Student: What surface does this minibinder cover on its target, a WXG100 family type VII secretion target from Actinomycetes?

Target: MPNITVDFEKVNAVSTNLNQVVSSTVPRLTSLQNAVAQLLTSDGGLWLQKSSPTLSAQYKEFNTSVTAAVQNITSFAQQFQNIVAQLRAMDDAITQSSSGS

Starting binder: NLLTEFADAVFEATTEFQDSFDDLVDAYEDLKDAIREYKEDPDAVSDEDVEELLSDFRRARARFEAAIKFFQ

The two are predicted to dock like this:
């Protein structure tokens, strides 16, 4: 029996893991983005920015990158699910075409 | 196997993403704690302490930004 080397369970596990990151880590990322923005604009954050005058601008660029990562991770999860579905359909088709009892 | 190799790379990138995010949360908590300490006693937090904490935050941010590039 050829091991086609596609581990459907590994692909599913990665897709599930990405979905769990999206559902769990993304809300935490959004909360962190807001928390740091508020911290940096508070009186205490202005004190911190005395040591790093460009911190607010650098943080804005970071927030843009985080937003893109969230969207891209969601896309990766969908791609893995689509790949698994396509591979299962191909496996079903091969099984059907080779059926001859 | 290209698909299995890609799945492994995604798993490792996802793990690094989660780990670097946890580091970033820790660095943020340290900044928040330093601000609280400064408000309670301005002499409790030195300029050297602030510089170290900001350096740690920048390093954690850079690690996280590198981790998210995989998913571009």

Tutor: Its two helices cover a long, mostly hydrophobic strip along the target's helices, with polar edges. All structures and binding outcomes here come from computation, not experiment.

Student: The starting binder is the current lead. The first candidate has F to M at position 71 and Q to Y at position 72. F71 touches target N72, I73 and F76, while Q72 grazes target N72.

Tutor: It is predicted to bind more weakly. M71 keeps only I73, and Y72 finds no lasting partner. Lost aromatic packing may be responsible, though neither mutation is isolated.

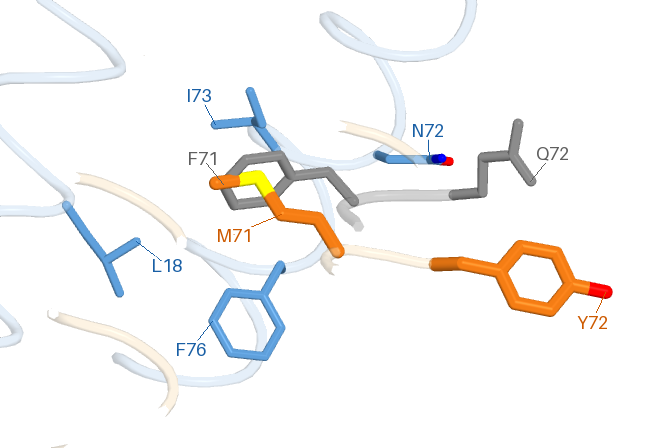
F to M at position 71 and Q to Y at position 72 near target N72, I73 and F76, with old side chains gray, new ones orange and target residues blue. Here and below, any dashes link polar atoms that lie close in one sampled model; the description keeps to bonds found in a majority of the models.

Student: What about R to N at position 63, which has no stable contact with the target?

Tutor: Predicted binding is essentially unchanged. N63 makes none either, so the current lead stays.

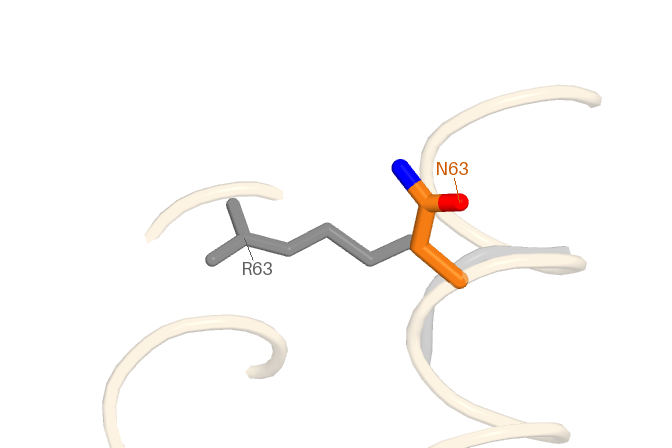
R to N at position 63, with no target residue close enough to draw.

Student: And K to Y at position 32 with E to R at position 65? K32 brushes target L39, and E65 has no regular partner.

Tutor: The pair is predicted to impair binding. Y32 meets target A35 and L39, R65 grazes target S65, and binder F17 loses target L29. These contacts don't establish a cause.

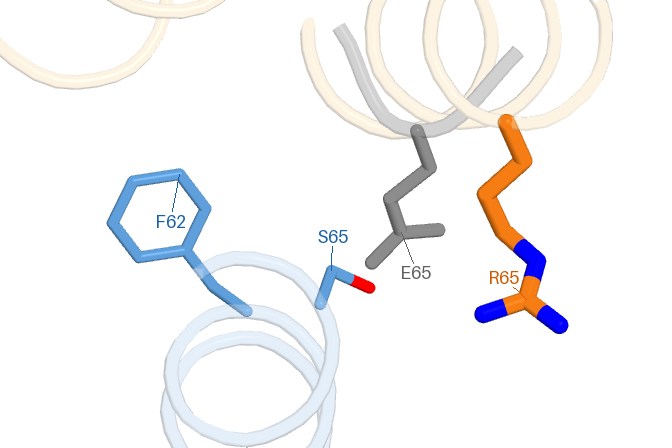
E to R at position 65, beside target F62 and S65.

Student: F57 has no persistent target contact. What does F to K at position 57 do?

Tutor: It is predicted to destabilize the complex. K57 hydrogen-bonds to target Q58, but packing shifts: binder F21 trades target L32 for V66, and binder Y28 trades target A35 for Y59. The phenylalanine may support the hydrophobic face from behind.

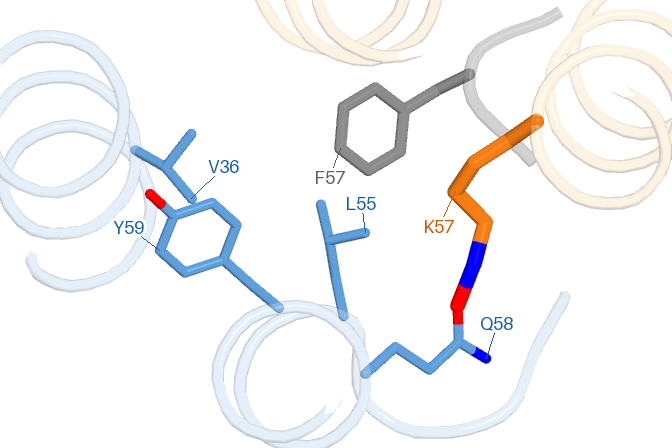
F to K at position 57, with target V36, L55, Q58 and Y59.

Student: Next is Y to H at position 38, where the tyrosine rests against target W47.

Tutor: This is expected to enhance affinity, and becomes the current lead. H38 still meets W47. Binder K39 gains a salt bridge to target D43, and binder T14 reaches target N17, although some hydrophobic contacts lapse. Perhaps the smaller ring lets this end settle closer.

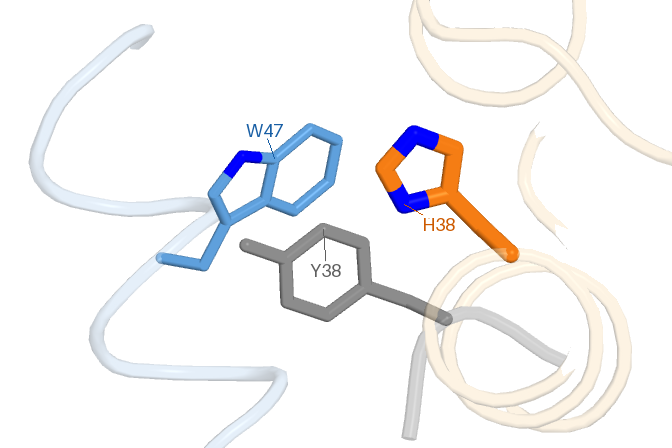
Y to H at position 38, beside target W47.

Student: How about L to M at position 3? The leucine now touches target V6 and L87.

Tutor: Expected affinity stays about level, so the leucine remains. M3 meets target V11, F80 and I83 instead, apparently an even exchange of hydrophobic partners.

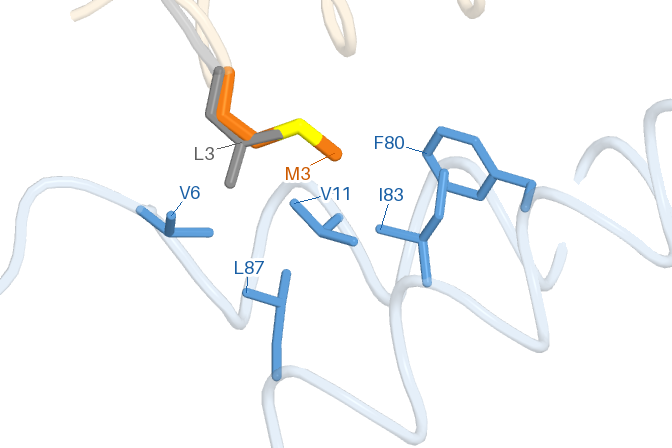
L to M at position 3, among target V6, V11, F80, I83 and L87.

Student: Take V to T at position 10 with R to M at position 61. V10 contacts target V14, L18 and F76, and R61 lies against target Q58 and F62.

Tutor: This candidate is predicted to bind more tightly and is now the current lead. T10 touches target V14 and F80, while M61 keeps its partners and adds target Y59. Uncharged methionine plausibly suits those aromatic rings, but either mutation could be responsible.

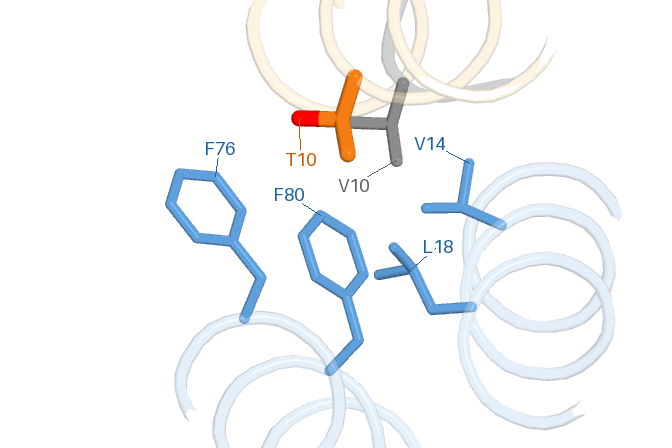
V to T at position 10, with target V14, L18, F76 and F80.

Student: And R to S at position 58? The arginine hydrogen-bonds to target T54 and Q58 and leans on L55 and Q58.

Tutor: Predicted binding hardly moves, and R58 stays. Serine retains hydrogen bonding to Q58, so the long side chain's other contacts seem dispensable.

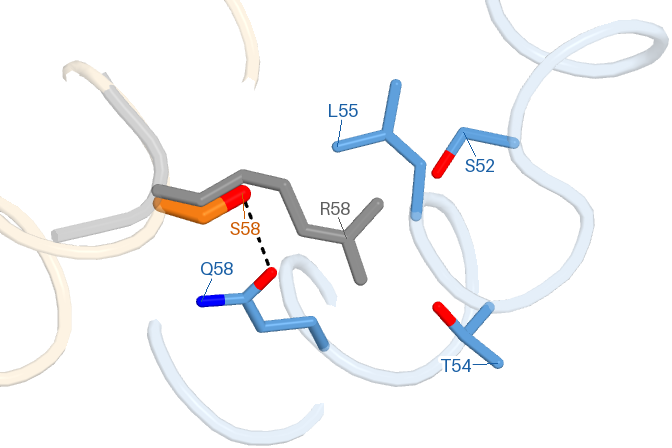
R to S at position 58, near target S52, T54, L55 and Q58.

Student: F64 sits against target L29, F62 and V66. What follows from F to L at position 64?

Tutor: It is expected to reduce affinity. L64 holds only F62, probably because leucine is too small to span this hydrophobic patch.

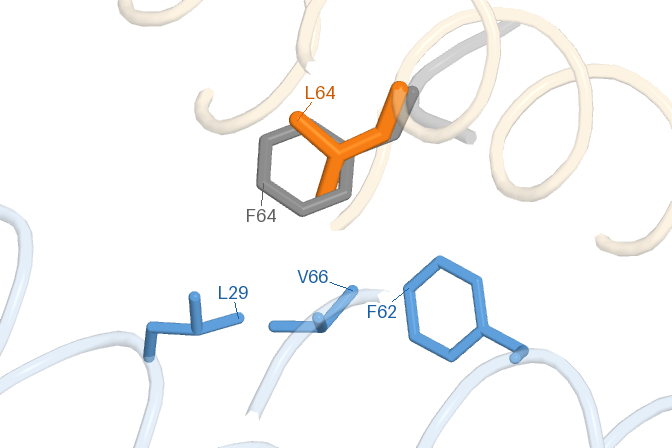
F to L at position 64, with target L29, F62 and V66.

Student: Consider L to F at position 3 with F to M at position 17. Here L3 touches target V11 and I83, and F17 touches target V21, T25 and I73.

Tutor: Together they are predicted to stabilize the complex, giving a new current lead. F3 adds target F80 and L87, M17 gives up T25, and binder T14 and T15 hydrogen-bond to target N17. The ring may fill its hydrophobic site more fully, though the credit cannot be divided.

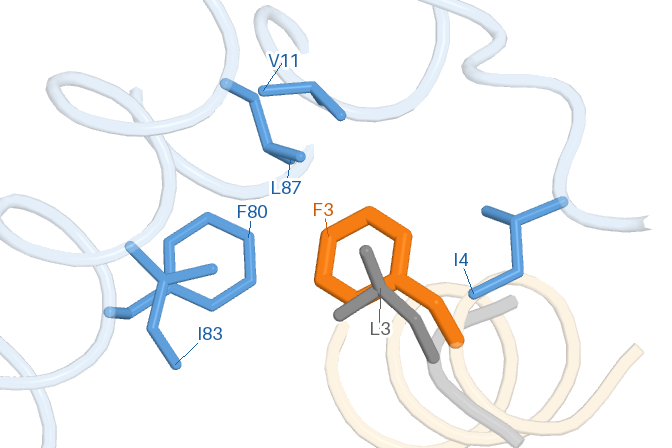
L to F at position 3, among target I4, V11, F80, I83 and L87.

Student: What of Y to F at position 28 with I to T at position 68? Y28 covers target L32, A35, V36 and L39, and I68 meets target V66 and A69.

Tutor: The prediction is for similar binding, so neither is kept. F28 preserves its partners, while T68 only skims its own. Binder E65 picks up target V66, possibly compensating.

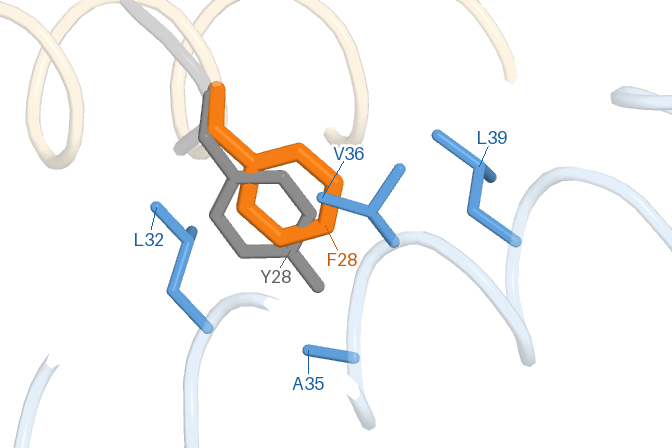
Y to F at position 28, against target L32, A35, V36 and L39.

Student: Then A to L at position 7 with I to V at position 35? A7 lightly touches target K10 and V14, and I35 contacts target L39, G44 and L48.

Tutor: Expected affinity is much the same, leaving the current lead in place. L7 nestles against target K10, V11, V14 and F80, but V35 loses L39 and binder F3 loses V11. Gains and losses may cancel.

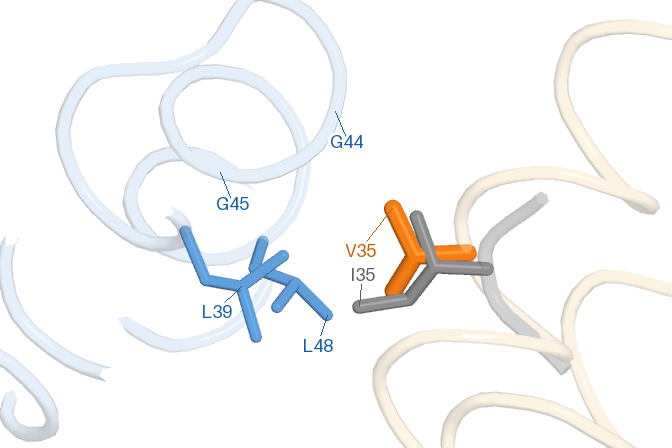
I to V at position 35, near target L39, G44, G45 and L48.

Student: What about Y to F at position 28 alone, with the tyrosine still on target L32, A35, V36 and L39?

Tutor: No real change in binding is predicted, and Y28 stays. Phenylalanine covers the same patch, suggesting the hydroxyl contributes little.

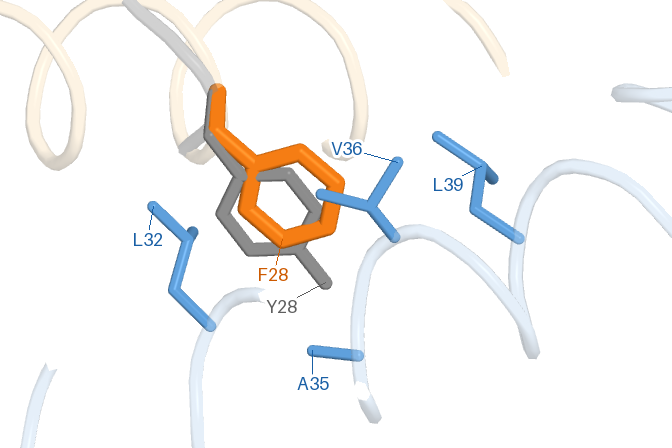
Y to F at position 28 alone, with target L32, A35, V36 and L39.

Student: And F to R at position 6, where the ring meets target F76 and F80?

Tutor: Predicted binding holds roughly steady, and F6 is retained. R6 loses both partners, and the contacts don't explain why that costs so little.

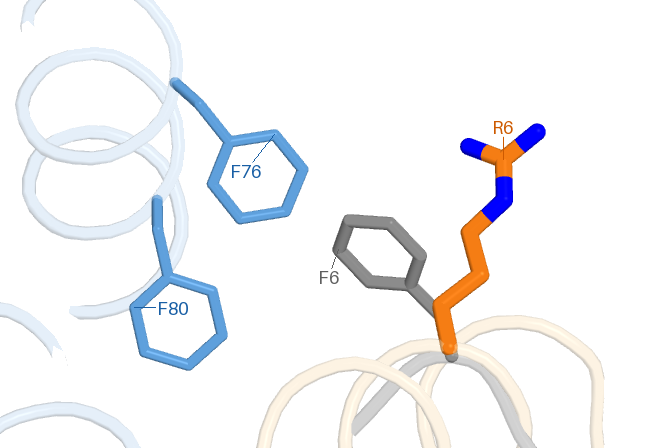
F to R at position 6, near target F76 and F80.

Student: How does F to L at position 21 fare? F21 lies along target T25, R28 and L29.

Tutor: It is predicted to bind about equally, so the current lead stands. L21 keeps those partners, and binder M17 reaches target T25. A smaller hydrophobic side chain seems sufficient.

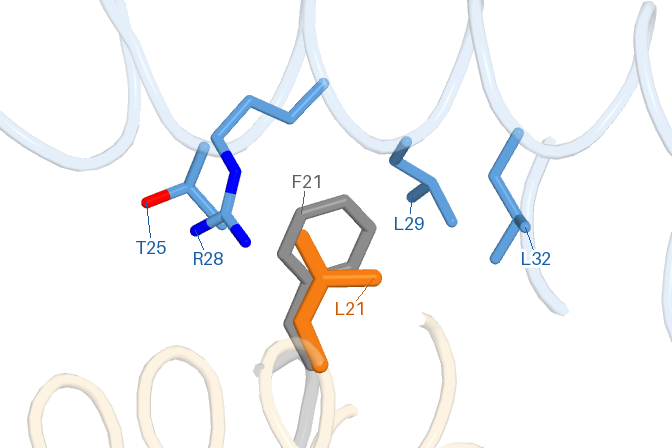
F to L at position 21, with target T25, R28, L29 and L32.

Student: And F to Y at position 64, where the ring contacts target L29, F62 and V66?

Tutor: That is predicted to impair binding. Y64 has the same partners, so contacts alone don't explain it. Burying a polar hydroxyl may be costly. Taken with the leucine result, this suggests the site needs both size and nonpolar character.

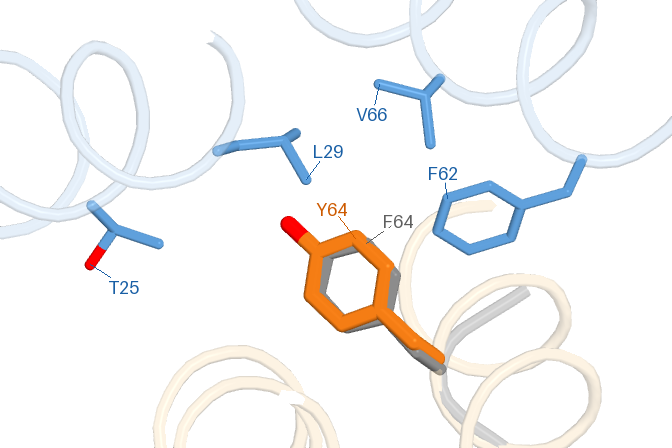
F to Y at position 64, with target T25, L29, F62 and V66.

Student: Which design is best overall?

Tutor: The current lead, carrying F3, T10, M17, H38 and M61, is predicted to bind far more tightly than the starting binder.

Final binder: NLFTEFADATFEATTEMQDSFDDLVDAYEDLKDAIREHKEDPDAVSDEDVEELLSDFRRAMARFEAAIKFFQ

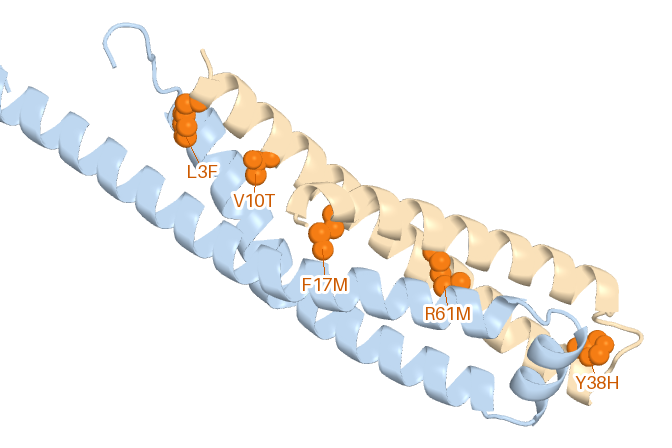
The final complex, with the target pale blue, the binder pale orange and side chains that differ from the start as orange spheres.

Student: So what does this target want from a binder?

Tutor: The predictions favor hydrophobic coverage along the strip. The clearest preference is binder F64 against target L29, F62 and V66. Binder F3 sits by target F80, I83 and L87, and binder F71 by target I73 and F76. Binder M17 meets target V21 and I73, and binder M61 meets target Y59 and F62. Support for those four, and for binder T10, comes from paired mutations. Binder position 28 accepts either tyrosine or phenylalanine, and position 21 either phenylalanine or leucine.

At the edges, the predictions favor histidine over tyrosine at binder position 38. The modelled complex also pairs binder D8, D22 and K39 with target K10, R28 and D43, and binder T14 and T15 with target N17, though these are not tested directly.

They disfavor leucine or tyrosine at binder position 64, lysine at 57, and the combinations M71 with Y72 and Y32 with R65. Extra contacts alone do not ensure tighter predicted binding.